# Substitutions in an antibody Fv modelled against an archaeal Lrp/AsnC regulator

The target is an archaeal transcriptional regulator of the Lrp/AsnC family, possibly a single domain of it.

Target sequence: MNAKDIRVYMLVELQPGKERQFAEEILSRGLILDSKVERLDFVHGSYDFIIILHGTMNDVDRRIIEIRKSLYVRKTETLICFEMFTWDEFFKRVHEERENT

The site spans a helical stretch from Glu19 to Arg29, the loop after it, nearby strand residues Leu40, Phe42 and Phe49, and a helical patch bearing Arg62, Arg63 and Glu66.

Starting Fv: VH: QVQLVQSGAEVKKPGASVKVSCKASGYTFTNYLMHWVRQAPGQRPEWMGWIQPEDDRTKYSQKFQDRVNLTRDTSASTVFMELINLRFEDTAIYYCIRGPYFDPWGQGTLVTVSS VL: EIVLTQSPLSLPVTLGQPASISCRSSQDIPQNMFLNFFNWFQQRPGQSPRRLIYKVSKRSSGVPDRFSGSGSGTDFTLRISRVEAEDIGVYYCMQGEKFIATFGQGTRLEIK

Co-folded model of the target and the binder:
Amino acid sequence: MNAKDIRVYMLVELQPGKERQFAEEILSRGLILDSKVERLDFVHGSYDFIIILHGTMNDVDRRIIEIRKSLYVRKTETLICFEMFTWDEFFKRVHEERENT
Amino acid sequence: QVQLVQSGAEVKKPGASVKVSCKASGYTFTNYLMHWVRQAPGQRPEWMGWIQPEDDRTKYSQKFQDRVNLTRDTSASTVFMELINLRFEDTAIYYCIRGPYFDPWGQGTLVTVSS
Amino acid sequence: EIVLTQSPLSLPVTLGQPASISCRSSQDIPQNMFLNFFNWFQQRPGQSPRRLIYKVSKRSSGVPDRFSGSGSGTDFTLRISRVEAEDIGVYYCMQGEKFIATFGQGTRLEIK
């Protein structure tokens, strides 16, 4: 039960002008190059990067901590996801209910 | 100066194993991935895998994943590549290389597999 | 798997003349402001490979400015503006998308 996978959106704000240095750091340390990092986007706005993490709570938390160690990171926000709806899951439930009738 | 120094040449029989060491100096060992590549005579270099010395994470080429093991000793700034169940086709020069932009390369370690 | 195909495989050149080596990828190599893992290496006879160019066009420290790299998408080129005797060797392109490295076949540069 406690080892169930979670999805996290990690919003990363960098020190001004440090986008390239941050990217080089996380690449050289391989922080984004395993199955726990689902996606990395460079974004415009209040934040500079969005990192989508998927794995156990422990694995995700460890990766977040390692990213926060960067001298280029000004702040982060961690959004833990709880799935509310997917069409696939909704469709499966409707099908299973009809089968049990 | 950034330097990768590998252990010396090895001669092995088929079915044996080999363990090549690579000692790093001149940079923060745990801040960089270490790749391993081999080059058989007259062939292009072939990627085998990488290790992150900080946390021991690894990734292996599908071709080698059942036979290669990468480890490290952070106190000695050294990575190790072990290749088991050696075949004649494993005769090659084996290189360690600092990632992600493949600079520098170690001097290479010749592994010869012969009966 | 991304396959890199170099052309030509053998390149005889007269000293002082330009040389050009092409490398074609089986898939687009992603290029954005941060992530670019396309490199060129030189391997002199009896030596380990040496990085010449990284991030498509950036020269490594100590590499003469007669070497240049260019390209995008699937097509990449290494150019030597004036070939010198010490340029003899084999040249490899390499890509490291998702840190899985693949190399071209190599181009042997020889002086006529």

Binder residues carry H: or L: for the heavy or light chain, numbered sequentially along each; unprefixed residues belong to the target. Every structure and outcome here is a computational prediction, untested by experiment.

## H:Tyr32Leu + L:Phe34Leu + L:Phe37Pro + L:Phe99Leu

With these four substitutions, the predicted hold on the target loosens greatly, so the starting design remains the running best. There, L:Phe34 lies against Glu19, Arg20, Ala23, Phe42 and Phe49, L:Phe37 and L:Phe99 meet Leu27, and H:Tyr32 rests on Ser28. The candidate cannot be placed reliably. Losing four rings probably costs too much buried surface, and proline may also distort CDR-L1.

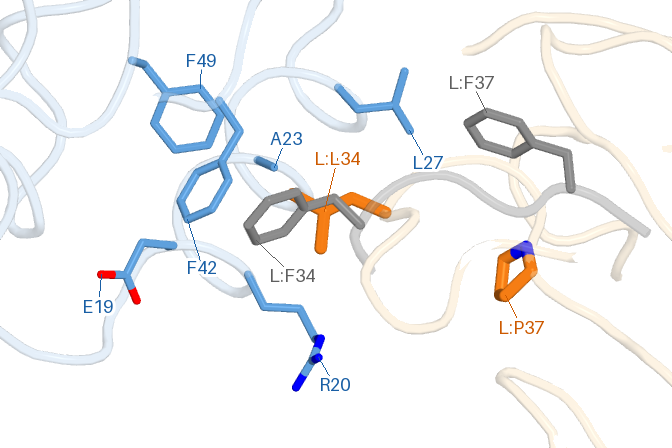
L:Phe34Leu and L:Phe37Pro near Ala23, Leu27, Phe42 and Phe49, with old side chains gray, new ones orange and target residues blue. Dashes in these pictures mark polar contacts in a single prediction; the text counts only contacts that most of the models share.

## H:Leu33Ile + H:Gln52Arg + H:Asp55Glu + L:Leu35Phe

This candidate, modelled in complex, is seemingly a stronger binder and becomes the running best. In CDR-H2, H:Arg52 keeps glutamine's hydrogen bond to the Arg29 backbone, adds one to Gly30 and pairs with Asp34. H:Glu55 reaches Ser35 and Arg63, where the shorter aspartate had no lasting partner. L:Phe35 covers Ala23 as well as Leu27, while H:Ile33 gives up a backbone bond with Ser28 and meets Leu33. Longer reach and broader packing plausibly help, though the credit cannot be divided.

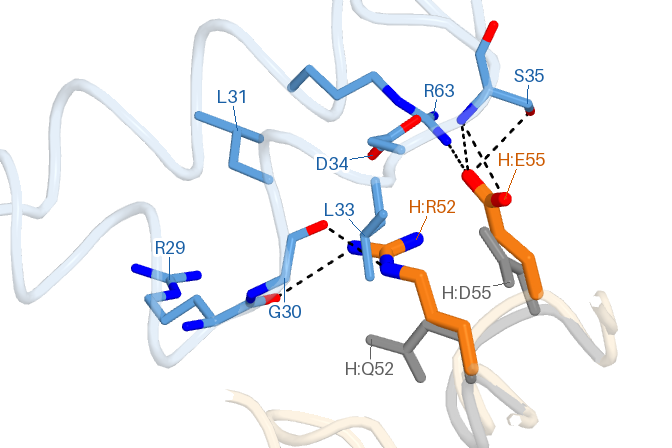
H:Gln52Arg and H:Asp55Glu near Arg29, Gly30, Asp34, Ser35 and Arg63, with the old binder laid onto the new pose.

## H:Glu55Lys + H:Tyr101Asp

Introducing this pair decreases predicted affinity, and it is discarded. H:Lys55 trades Ser35 and Arg63 for a salt bridge with Glu66, and H:Arg52 also turns to Glu66 from Asp34. In CDR-H3, H:Asp101 loses tyrosine's packing against Leu27. A short carboxylate is a poor partner for leucine, but either substitution could be responsible.

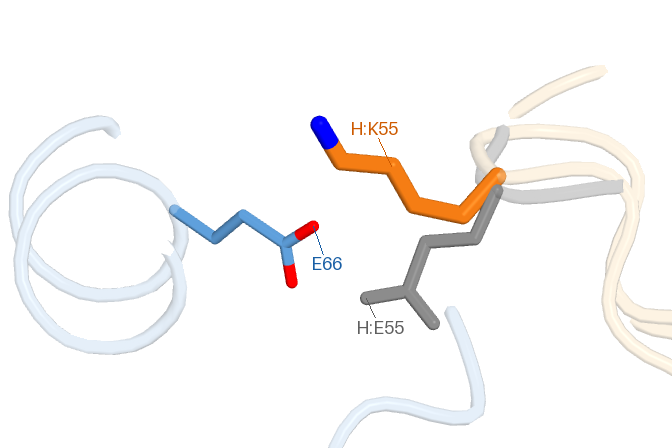
H:Glu55Lys beside Glu66, with the old binder overlaid on the new pose.

## H:Asn31Arg + H:Ile33Val + H:Trp50Phe + H:Arg57Lys

Against the running best, this candidate's predicted binding is about equivalent, and it is not kept. H:Arg31 adds a salt bridge to Glu25, H:Val33 exchanges Leu33 packing for the Ser28 backbone bond, and H:Phe50 meets Leu33 as tryptophan did. H:Lys57 loses arginine's contacts with Leu33 and Ser35 and sits near the like-charged Arg62. Gains and losses may cancel.

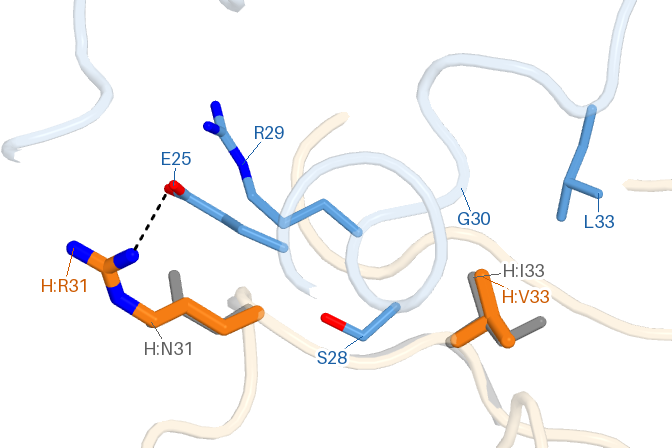
H:Asn31Arg and H:Ile33Val near Glu25, Ser28, Arg29 and Leu33, with the old binder overlaid on the new pose.

## H:Glu54Phe

With H:Glu54Phe, the modelled hold is essentially unchanged, so glutamate stays. It only grazes Arg29, whereas phenylalanine lies against Arg62, Arg63 and Glu66 and makes a backbone hydrogen bond to Arg62. Covering these flexible, charged side chains apparently earns little.

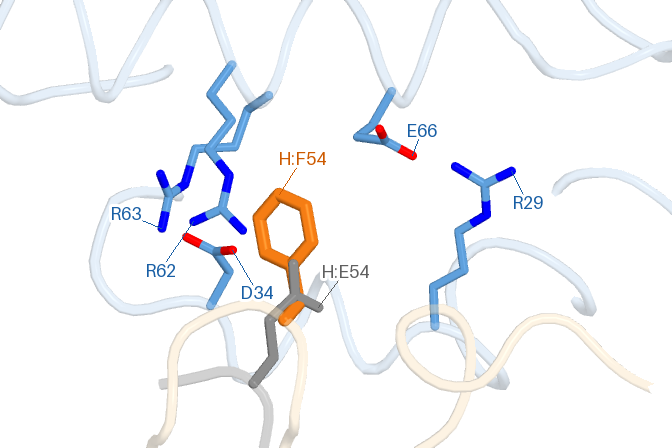
H:Glu54Phe among Arg29, Arg62, Arg63 and Glu66.

## H:Arg52Trp

The modelled H:Arg52Trp variant appears to bind more weakly and is set aside. Tryptophan leans on Arg29 and Glu66 but loses the Asp34 salt bridge and the hydrogen bonds to the Arg29 and Gly30 backbone. This loop seems to favor a long, positive hydrogen-bond donor over bulk.

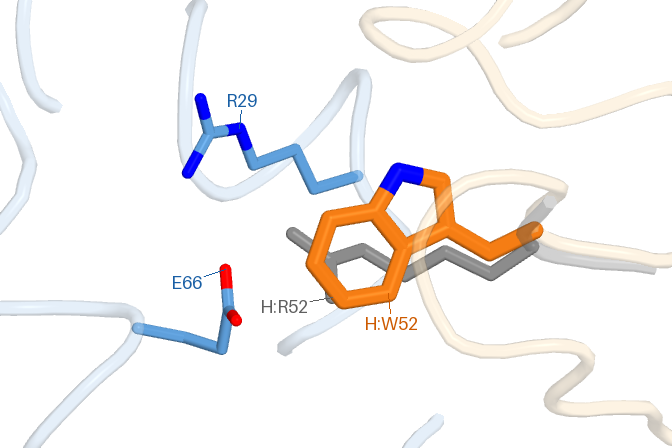
H:Arg52Trp near Arg29 and Glu66, with the old binder overlaid on the new pose.

## L:Phe99Gly

Introducing L:Phe99Gly increases predicted affinity, giving a new running best. The CDR-L3 ring packed against Leu27, Ile32 and Leu33; glycine hardly reaches Leu33, so local contacts do not explain the gain. Removing the ring may let the Fv settle differently: H:Asn31 and H:Ile33 regain backbone hydrogen bonds with Ser28, and H:Arg52 adds a salt bridge to Glu66.

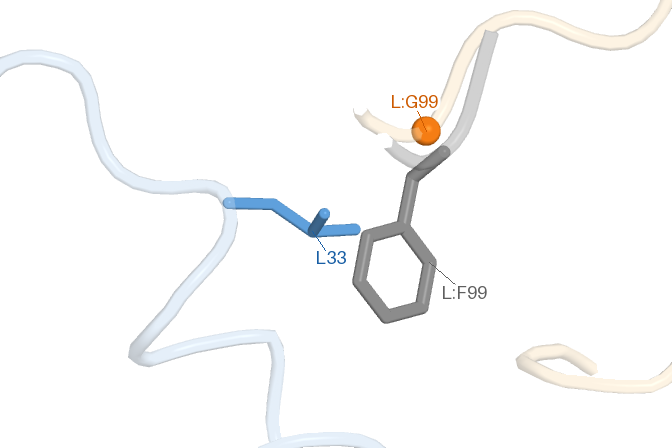
L:Phe99Gly beside Leu33, with the old binder overlaid on the new pose.

## H:Arg52Gln + H:Asp56Gly + H:Arg57Thr + L:Phe35Leu

Compared with the running best, this candidate's computed binding is worse, and it is dropped. Both arginines formed salt bridges with Asp34 and Glu66; H:Gln52 now only brushes Arg29, and H:Thr57 has no lasting partner. L:Leu35 keeps Ala23 and Leu27 but loses Ile32. H:56 stays out of contact. Lost charge pairing and reduced packing could both contribute.

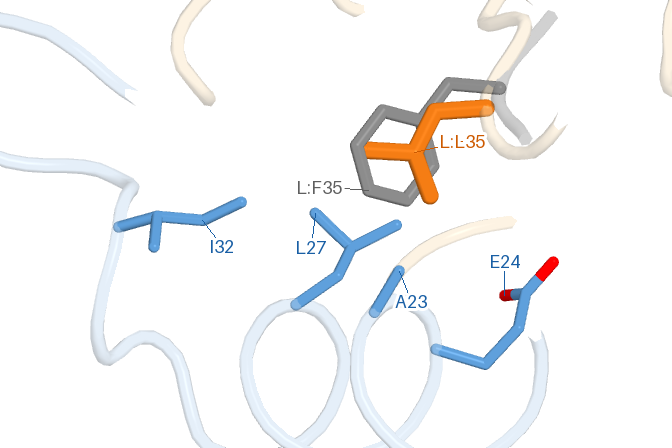
L:Phe35Leu near Ala23, Leu27 and Ile32.

## H:Asp56Gly + L:Pro30Tyr

With this pair, the predicted hold stays about the same, and neither substitution is carried forward. Neither position engages the target consistently, before or after, which probably explains the indifference.

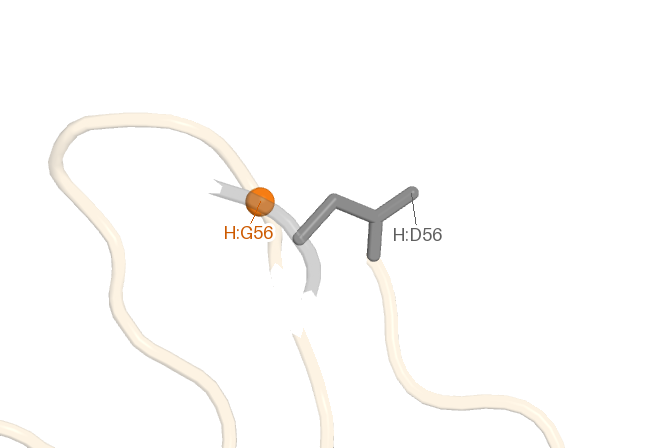
H:Asp56Gly, with no target residue close enough to draw.

## H:Tyr101Ser

Modelled in complex, H:Tyr101Ser looks a weaker binder, so tyrosine stays. Its ring packs against Leu27 while it hydrogen-bonds to Glu24. Serine keeps a hydroxyl but makes neither contact, presumably for lack of reach. The earlier H:Tyr101Asp fits the same reading.

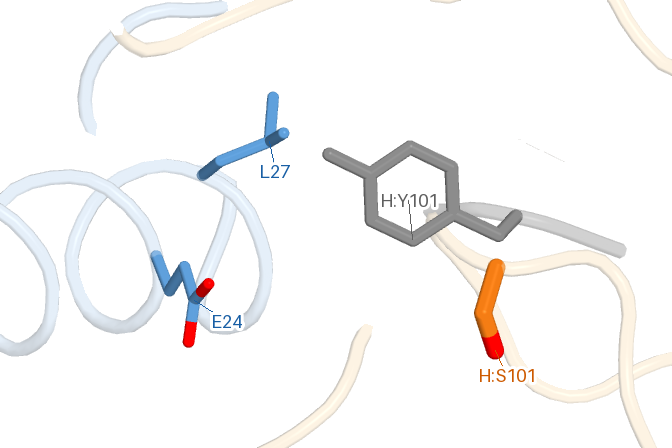
H:Tyr101Ser near Glu24 and Leu27.

## H:Arg52Gln + H:Asp56Gly + H:Arg57Ser + L:Phe35Leu

Introducing this set lowers predicted affinity, and the running best stands. H:Gln52 here keeps the hydrogen bond to the Arg29 backbone, but both arginines' salt bridges disappear, and L:Leu35 again misses Ile32. H:Gly56 and H:Ser57 find no steady partner. The backbone bond apparently cannot offset these losses.

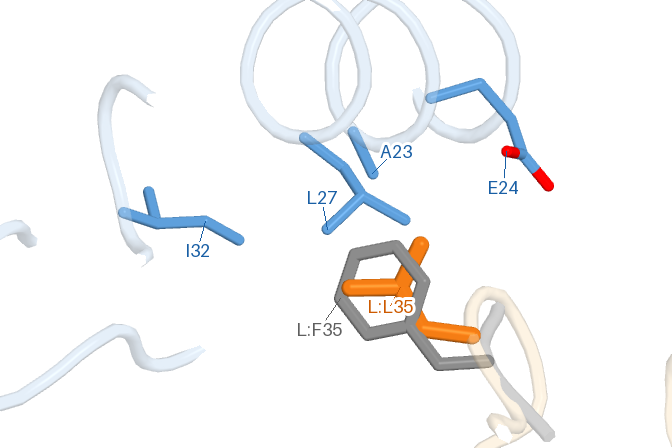
L:Phe35Leu beside Ala23, Glu24, Leu27 and Ile32.

## H:Ile33Trp

Against the running best, H:Ile33Trp is predicted to bind far worse and is discarded. Tryptophan keeps the Ser28 backbone bond and adds packing on Leu33, while H:Arg57 loses Glu66 and L:Phe35 loses Ile32. These changes hardly account for so large a drop. The indole may be too bulky where the backbones approach closely, a spot that accommodates leucine, isoleucine and valine.

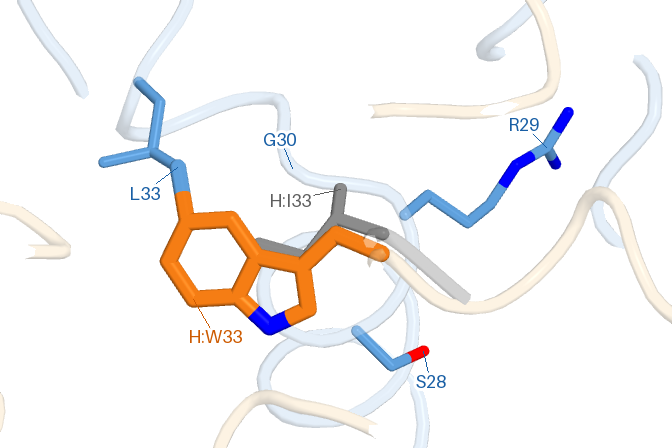
H:Ile33Trp near Ser28, Arg29, Gly30 and Leu33.

## H:Arg52Phe + H:Glu55Arg + H:Tyr101Lys + L:Phe34Leu

With these substitutions, the modelled hold loosens sharply, and none is kept. H:Phe52 rests on Arg29 and Glu66 without arginine's polar bonds. H:Arg55 swaps a salt bridge with Arg62 for one with Glu66, close to the like-charged Lys69. H:Lys101 loses Glu24 and Leu27, and L:Leu34 retains only Ala23 from the ring's broad patch. Several anchors go together, so none can be singled out.

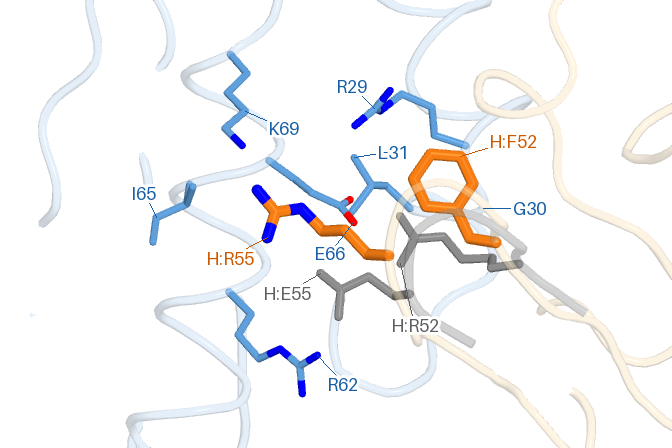
H:Arg52Phe and H:Glu55Arg near Arg29, Arg62, Glu66 and Lys69.

## H:Tyr32His + H:Arg57Ser

This candidate seems a stronger binder in the modelled complex and becomes the running best. H:His32 only skims Ser28, where tyrosine packed. H:Ser57 surrenders the salt bridges to Asp34 and Glu66 but removes a positive charge beside Arg63, and L:Phe35 gains Leu40. Relieved repulsion may help, though neither substitution is isolated. Since H:Ser57 is tolerated here and H:Gly56 seemed harmless, the earlier setbacks containing both probably trace to H:Arg52Gln, L:Phe35Leu or the two together.

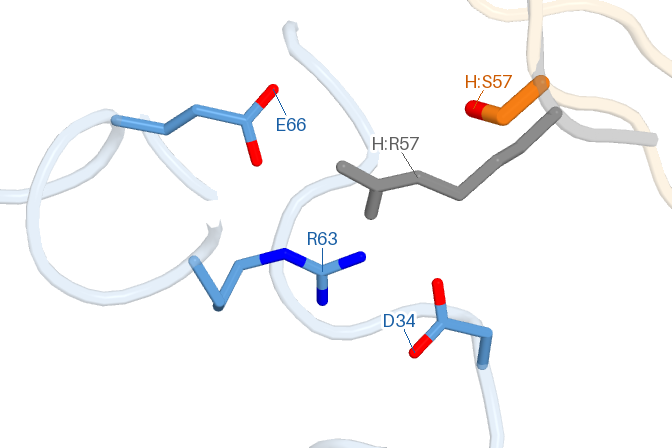
H:Arg57Ser near Asp34, Arg63 and Glu66.

## H:Asn31His + H:Pro100Thr + L:Met33Asp + L:Phe35Gln

Introducing these substitutions greatly decreases predicted affinity, and they are dropped. L:Gln35 loses the ring's contacts with Ala23, Leu27, Ile32 and Leu40. L:Asp33 gains a salt bridge to Arg20 but leaves Phe42. H:Thr100 replaces proline's packing on Leu27 and Ser28 with a hydrogen bond to the Leu27 backbone, and H:His31 adds a backbone bond with Ser28. The new polar contacts apparently cannot replace hydrophobic burial.

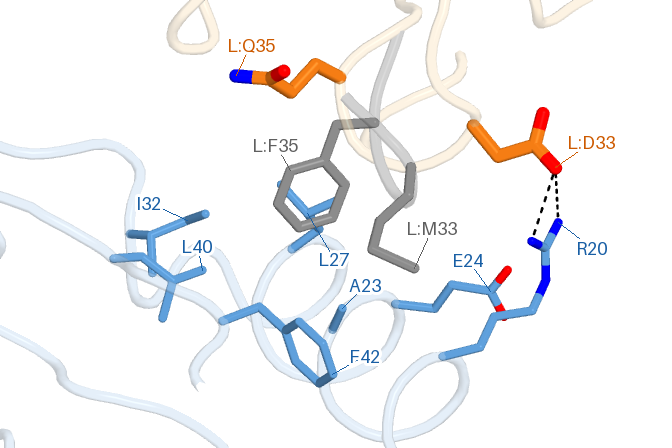
L:Phe35Gln and L:Met33Asp near Arg20, Ala23, Leu27, Ile32, Leu40 and Phe42.

## What this target wants

The best design overall carries H:Tyr32His + H:Leu33Ile + H:Gln52Arg + H:Asp55Glu + H:Arg57Ser + L:Leu35Phe + L:Phe99Gly. It is predicted to bind far better than the start, with a confidently modelled interface.

Final Fv: VH: QVQLVQSGAEVKKPGASVKVSCKASGYTFTNHIMHWVRQAPGQRPEWMGWIRPEEDSTKYSQKFQDRVNLTRDTSASTVFMELINLRFEDTAIYYCIRGPYFDPWGQGTLVTVSS VL: EIVLTQSPLSLPVTLGQPASISCRSSQDIPQNMFFNFFNWFQQRPGQSPRRLIYKVSKRSSGVPDRFSGSGSGTDFTLRISRVEAEDIGVYYCMQGEKGIATFGQGTRLEIK

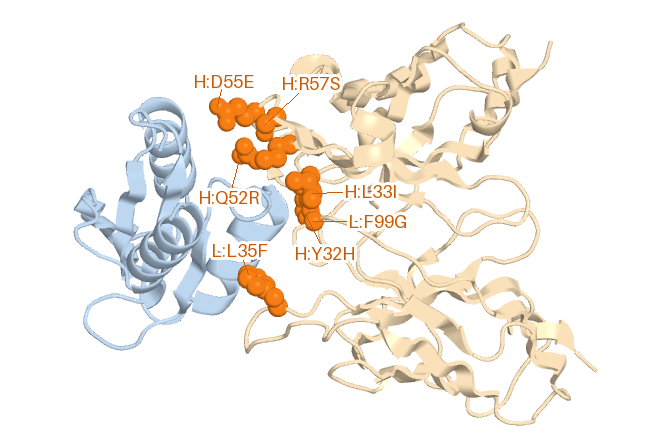
The final complex, with the target pale blue, the binder pale orange and side chains that differ from the start as orange spheres.

The predictions favor a hydrophobic CDR-L1, with L:Met33, L:Phe34, L:Phe35 and L:Phe37 covering the surface from Ala23 and Leu27 to Phe42 and Phe49, although the evidence comes from grouped substitutions. H:Pro100 and H:Tyr101 complete the packing around Leu27, with the tyrosine also reaching Glu24.

In CDR-H2, they favor arginine at H:52, bonding to the Arg29 backbone and pairing with a nearby carboxylate, Glu66 in the final model. Glutamate at H:55 pairs with Arg62, and both candidates with a positive residue there fare worse, albeit alongside other changes. A modest aliphatic residue suits H:33, glycine does better than phenylalanine at L:99, and H:57 needs no salt bridge.

The predictions argue against aromatics at H:52, tryptophan at H:33, short polar residues at H:101, and trading the hydrophobic side chains of CDR-L1 for smaller or polar ones.